How does a protein grip a surface that mixes charged, polar and oily groups? Our site offers helices bearing hydrophobic side chains among acids and lysines, flanked by loops with exposed backbone. A binder has to cover the oily parts without leaving the polar ones short of partners.

The target is an HTH arsR-type domain-containing protein from a Candidatus Lokiarchaeota archaeon: MSETKRILIEFLKVLADQTRLDILQMLQNKRRPSSEIQKALDKSQSTISQHLKSLNSLNLITYDRINNIKYYRISNDEIFKLLIDIKSFIANISKEKFKDRRNEDILDTLF

We start from this nanobody: QVQLQESGGGLVQPGGSLRLSCAASGTERPIFYMGWYRQAPGKERELVASIFKDGDAKYAESVEGRFTISRDNVKNTLYLQMNSLKPEDTAMYYCRDYIQKSWGQGTQVTVSS

Co-folded model of the target and the binder:
């Protein structure tokens, strides 16, 4: 398997998780400590830590230390353009089976 | 939570112009993807225009050439310049943050002679 193909597969696996998508959404508007993410998503510390590690391993998120607390943030918000493009592609597939729908209408179904 | 506040609506004659504003608060960074929707009485809410953080914009066909969406990423403010207004543009206009799925309270635009 080519190195590029391996990287693509790992990237897709990291995005294929509801909790990790919710974390990305939460971090778009501001950086947040793990404790805030845990509360908002009603998940354990260990579960959130593993998701944050997975997202960080692909440079999708990073953190700043403020008063010795990690505040996680999006590394490159172009990830949201990619997710919007994926939603648009899904909309185009559905168009052949249903009434014509605008790509922007489908954006609400993925977040 | 991101909070959105629209302003700039009002009563205007056909052919007139208005500029809507939407101030965003509760965010540390520019909102990645925003838009204006409108809803006329008895009709469904429809997209008017949308814009990415980089300024790439899209328009509904009914307003293209007449409306201009823009944004100020420093002020976290979204704008809609509406020119050549028609009675069918009468609606409540809403600002939306697509990523957070949040809405403003709306501002009324009424176009009548």
């Amino acid at each position: 398997m080519s190195e590029t193909k391996r990287i693509l597969i790992e990237f897709l696996k990291v995005l294929a998780d509801q909790t990790r998508l919710d974390i990305l959404q939460m971090l778009q508007n501001k950086r947040r400590p793990s404790s805030e993410i845990q509360k908002a998503l009603d998940k354990s510390q260990s579960t959130i830590s593993q998701h944050l590690k997975s997202l960080n391993s692909l440079n999708l998120i990073t953190y700043d230390r403020i008063n010795n607390i990690k505040y996680y943030r999006i590394s490159n918000d172009e990830i949201f353009k990619l997710l919007i493009d994926i939603k648009s592609f899904i909309a185009n597939i559905s168009k052949e089976k249903f009434k014509d729908r605008r790509n922007e209408d489908i954006l609400d179904t993925l977040f | 939570q991101v909070q959105l506040q629209e302003s700039g609506g009002g009563l205007v004659q056909p052919g007139g112009s208005l500029r809507l504003s939407c101030a965003a608060s509760g965010t540390e960074r520019p909102i990645f993807y925003m838009g204006w929707y409108r809803q006329a009485p008895g009709k469904e809410r429809e997209l008017v225009a949308s814009i990415f953080k980089d300024g790439d914009a899209k328009y509904a066909e009914s307003v293209e050439g007449r409306f201009t969406i823009s944004r100020d990423n420093v002020k976290n403010t979204l704008y809609l310049q509406m020119n050549s207004l028609k009675p069918e543009d009468t609606a409540m206009y809403y600002c939306r943050d697509y990523i957070q799925k949040s809405w403003g309270q709306g501002t009324q635009v009424t176009v009548s002679s």

Residues are numbered sequentially along each chain, without an antibody numbering scheme, and every substitution is in the nanobody. The structures are predictions, and each verdict on binding comes from scoring those modelled interfaces rather than from measurement.

## Design 1

We begin with K53N, I99R and Q100M, and predicted binding is much weaker. Originally, K53 in CDR2 forms a salt bridge with target D77. In CDR3, I99 nestles against target Q25, Q28, F80 and F111, and Q100 hydrogen-bonds to the backbone of target Q25. The variant cannot be placed reliably, and we cannot divide the blame.

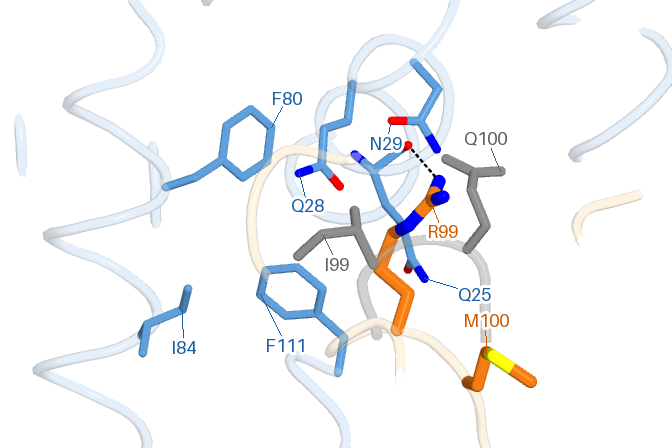
I99R and Q100M near target Q25, Q28, F80 and F111, with old side chains gray, new ones orange and target residues blue. The close-ups each come from a single predicted structure, whose polar contacts are dashed; the description keeps to bonds found in a majority of the models.

## Design 2

K101T, in CDR3, leaves predicted binding about the same. The lysine touches target F111 and hydrogen-bonds to its backbone, whereas threonine only grazes target Q25. Those lysine contacts appear dispensable, but we keep the starting design.

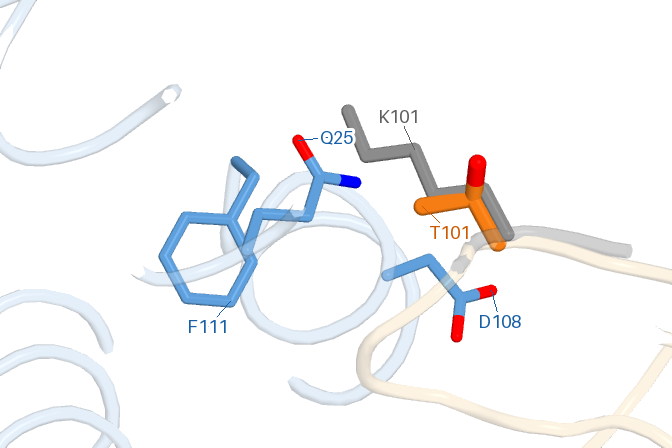
K101T with target Q25, D108 and F111.

## Design 3

Y98L, also in CDR3, is neither superior nor inferior by the score. Tyrosine only brushes target L107 and D108, and leucine finds no lasting partner, so there is probably little to lose. We do not adopt it.

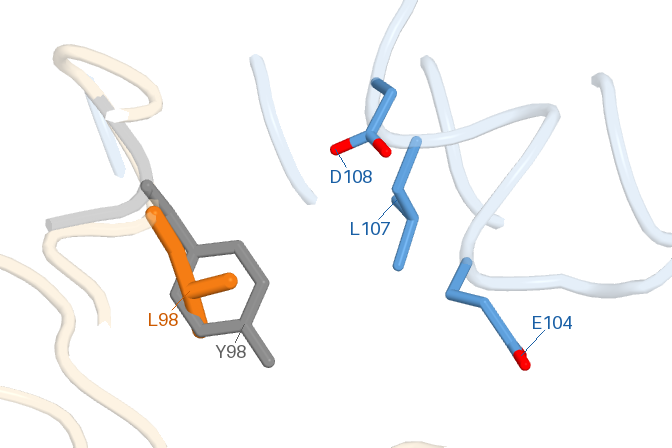
Y98L with target E104, L107 and D108.

## Design 4

Together, P30L, K53N and R96H are predicted to impair binding severely. In CDR1, the backbone of P30 had hydrogen-bonded to target Q28, while K53 and CDR3's R96 paired with target D77 and D108. No dependable pose emerges. Removing two positive charges opposite acids is a plausible cause, though no substitution is isolated.

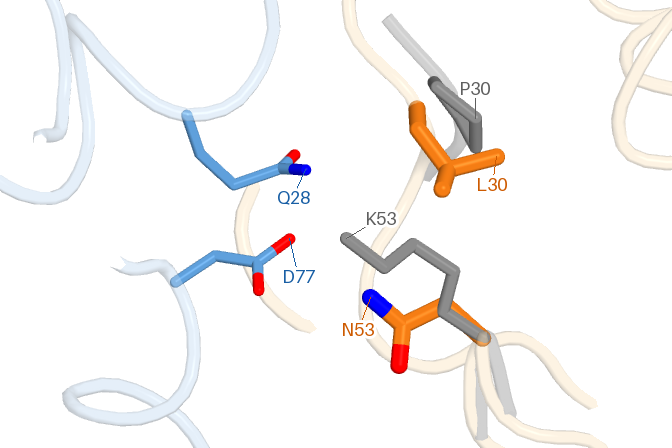
P30L and K53N, overlaid on the earlier pose, with target Q28 and D77.

## Design 5

Y33D, in CDR1, is expected to reduce affinity sharply. Tyrosine rests against target I84, and with aspartate the complex has no trustworthy arrangement. A short, charged side chain is presumably a poor cover for a hydrophobic one.

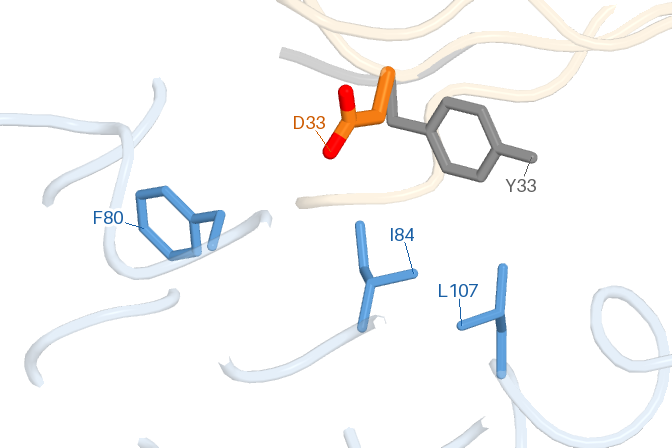
Y33D, overlaid on the earlier pose, with target F80, I84 and L107.

## Design 6

With E28D, F32Y and Y98L, predicted binding is stronger. In CDR1, D28 preserves the glutamate's hydrogen bonds to the backbone of target N29 and R31 and its salt bridge with R31, and now also packs against that arginine. Y32, in the same loop, retains the phenylalanine's contacts with target Q28, D77, F80 and K81 but leaves I84. L98 gains a backbone hydrogen bond with target L110.

Y98L alone made no difference, and this comparison cannot assign the credit. All three carry forward in the best design so far.

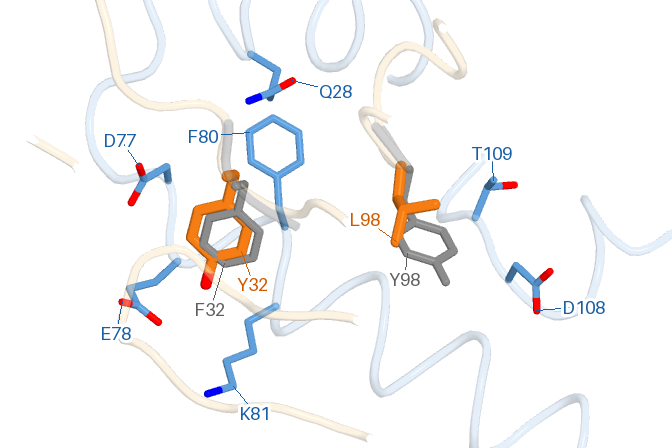
F32Y and Y98L with target Q28, D77, F80, K81 and T109.

## Design 7

I99Q is far inferior by the score. Isoleucine sits among target F80, L110 and F111, alongside Q25 and Q28, and glutamine yields no reliable pose. This cluster probably needs a nonpolar partner, which would also fit the result with arginine in design 1.

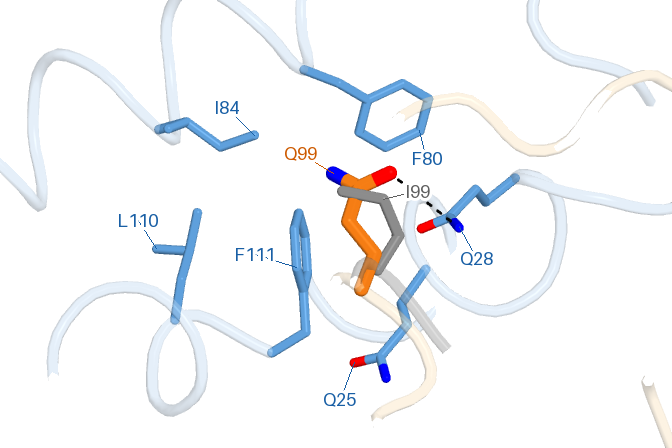
I99Q with target Q25, Q28, F80, L110 and F111.

## Design 8

Predicted binding hardly moves with R29Y in CDR1. Both side chains lie against target Q28, N29 and R73. Tyrosine removes a close approach of positive charges and adds contact with target K30, but the nanobody's D28 loses its salt bridge. These effects may cancel, and we retain arginine.

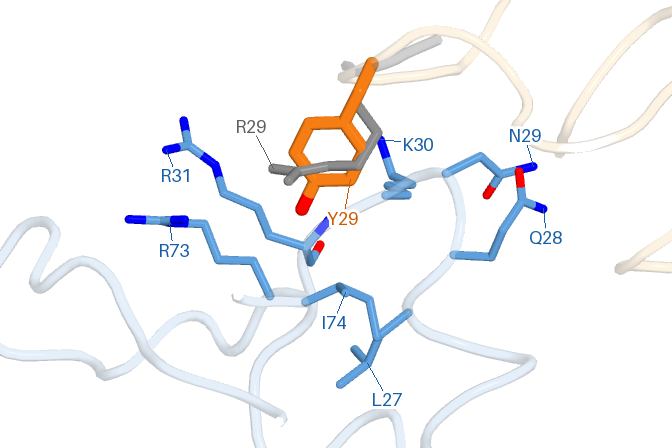
R29Y with target Q28, N29, K30 and R73.

## Design 9

D28I is predicted to impair binding greatly. Isoleucine keeps the backbone bond to target N29 and the contact with K30, but loses both the hydrogen bond and the salt bridge to target R31. The nanobody's neighbouring R29 sheds contacts too. The carboxylate seems to anchor this stretch of CDR1.

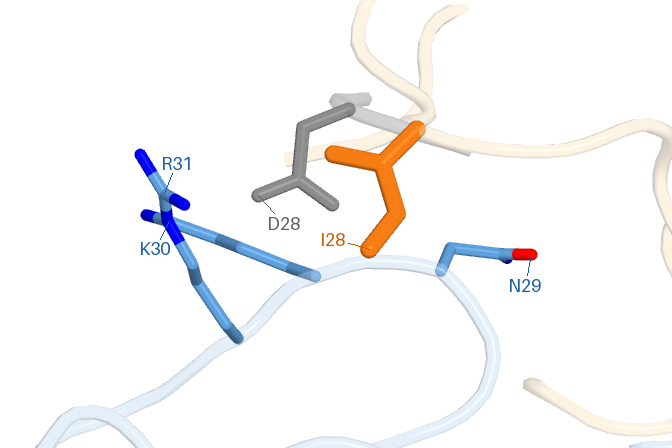
D28I with target N29, K30 and R31.

## Design 10

F52L, in CDR2, is expected to enhance affinity. Phenylalanine touched target I84, while leucine lies against target K81. The nanobody's Y32 now reaches I84, and its Y33 hydrogen-bonds to the backbone of target D108. The smaller side chain may let these tyrosines settle, even though the nanobody's D54 and D56 lose salt bridges to K81. L52 joins the best design so far.

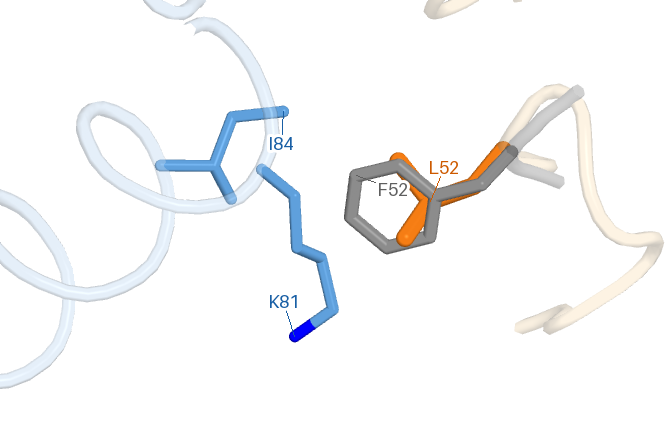
F52L with target K81 and I84.

## Design 11

Y32E makes predicted binding far weaker. Tyrosine spans target Q28, D77, F80, K81 and I84 and hydrogen-bonds to E78. Glutamate packs only against Q28 and F80, and brings its negative charge close to D77. Lost coverage and repulsion probably both contribute.

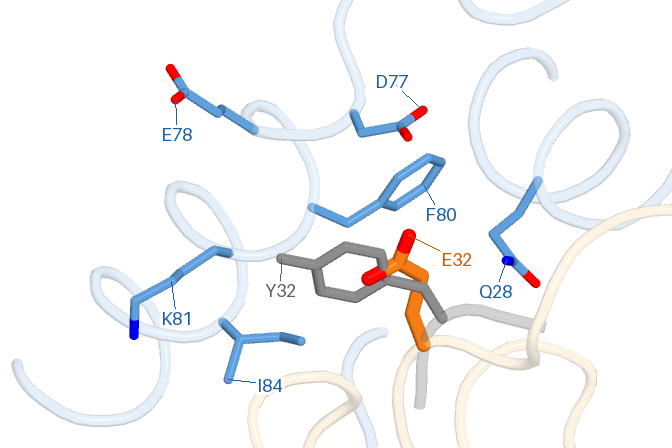
Y32E with target Q28, D77, E78, F80, K81 and I84.

## Design 12

The CDR1 combination G26P, R29V and Y33K is greatly inferior by the score. G26 had scarcely met target K30, but R29 was bonded to target D77 and the backbone of I74, and Y33 covered target I84. The variant has no dependable pose. Losing Y33 echoes design 5, although either of the other substitutions could matter.

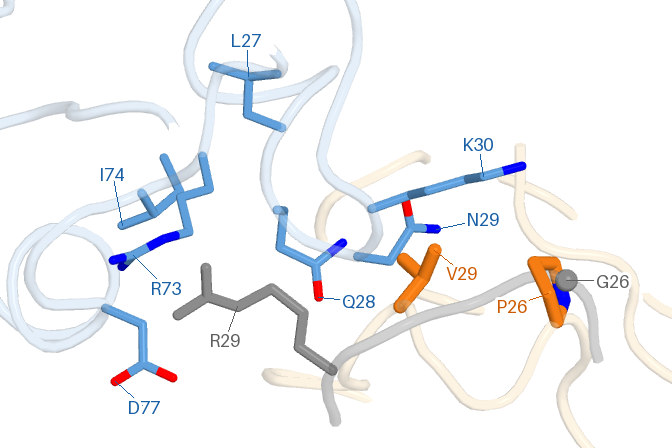
R29V and G26P, overlaid on the earlier pose, with target N29, K30, I74 and D77.

## Design 13

T27Q, in CDR1, is predicted to improve binding. Threonine and glutamine both lie against target N29, so the local contacts do not explain the gain. Elsewhere in the nanobody, P30 regains its backbone bond to target Q28, D97 loses a bond to that residue, and Q100 reaches target N29. We carry Q27 forward.

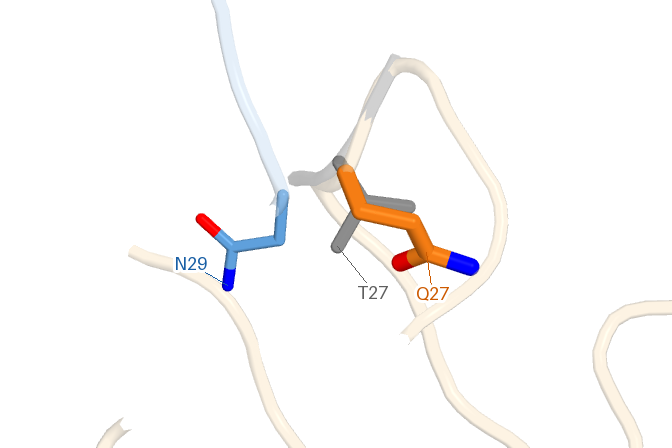
T27Q with target N29.

## Design 14

Against this new best design so far, Y32S is expected to reduce affinity drastically. Serine keeps the backbone bond to target Q28 and still touches F80, but gives up the tyrosine's contacts with target D77, K81 and I84. Since serine is uncharged, lost coverage alone looks costly.

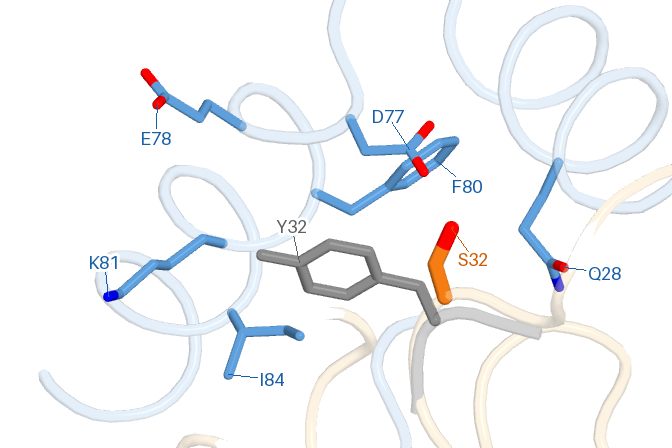
Y32S with target Q28, D77, F80, K81 and I84.

## Design 15

With D28E, restoring the original residue, predicted binding is weaker. Glutamate makes the same bonds to target N29 and R31, but the nanobody's P30, K53 and Q100 each lose a contact. The extra methylene perhaps shifts how the loops sit. Here, in isolation, the shorter acid is favored.

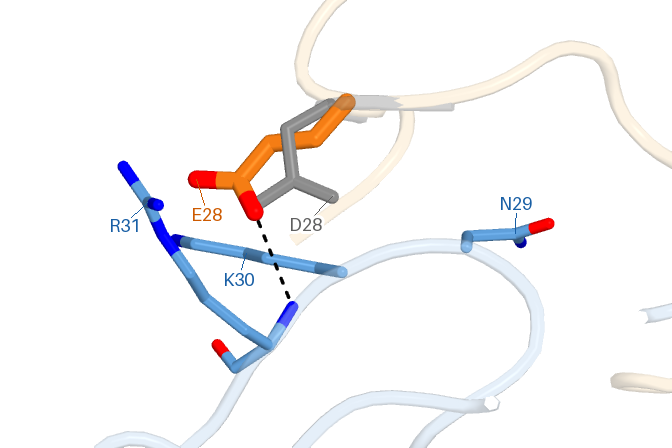
D28E with target N29, K30 and R31.

## Design 16

P30G, Y32I and L52M together are predicted to impair binding heavily. Glycine loses the proline's backbone bond to target Q28. Isoleucine lacks the tyrosine's contacts with target K81 and I84, although methionine now reaches both, where leucine met only K81. A looser loop and the missing ring are both plausible causes that we cannot separate.

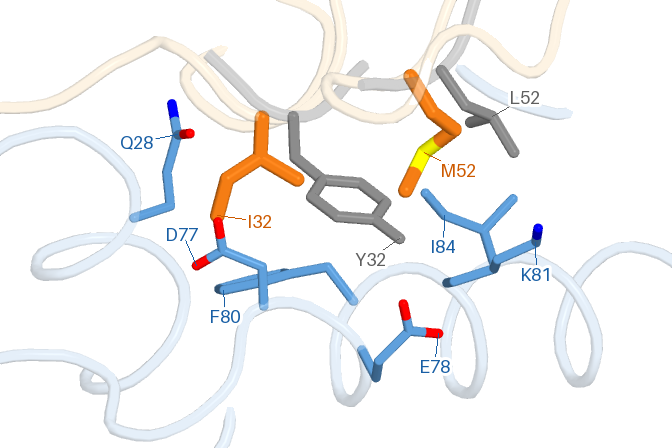
Y32I and L52M with target Q28, D77, F80, K81 and I84.

## What the target wants

The best overall is design 13, carrying T27Q, E28D, F32Y, F52L and Y98L. Its modelled interface is confident, and its predicted binding is much stronger than at the start.

Its sequence is: QVQLQESGGGLVQPGGSLRLSCAASGQDRPIYYMGWYRQAPGKERELVASILKDGDAKYAESVEGRFTISRDNVKNTLYLQMNSLKPEDTAMYYCRDLIQKSWGQGTQVTVSS

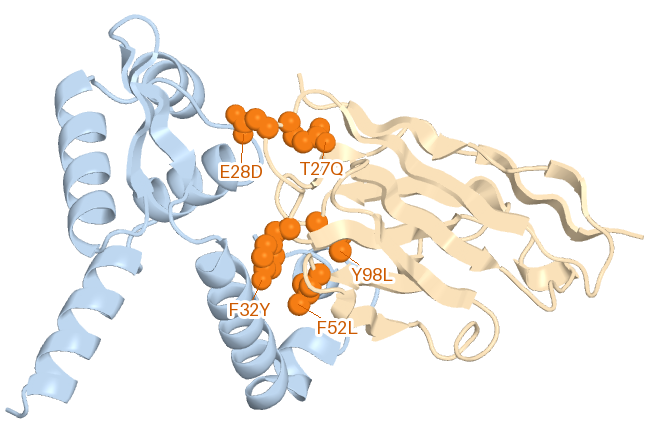
The final complex, with the target pale blue, the nanobody pale orange and side chains that differ from the start as orange spheres.

The predictions favor an acid at nanobody position 28, preferably aspartate, to hold target R31. They favor an aromatic ring at 32, spanning target Q28 and the helix from D77 to I84, with tyrosine at 33 beside I84. Position 99 wants a hydrophobic side chain such as isoleucine against target F80, L110 and F111. Leucine is preferred to phenylalanine at 52, and glutamine to threonine at 27.

The nanobody's K53 and R96 pair with target acids and look worth keeping, though neither was tested alone. Positions 29, 98 and 101 each tolerate a different residue. Above all, the predictions argue against removing the acid at 28, or putting small or charged polar groups at 32 and 33 or a polar side chain at 99, where the nanobody covers the target's oily surface.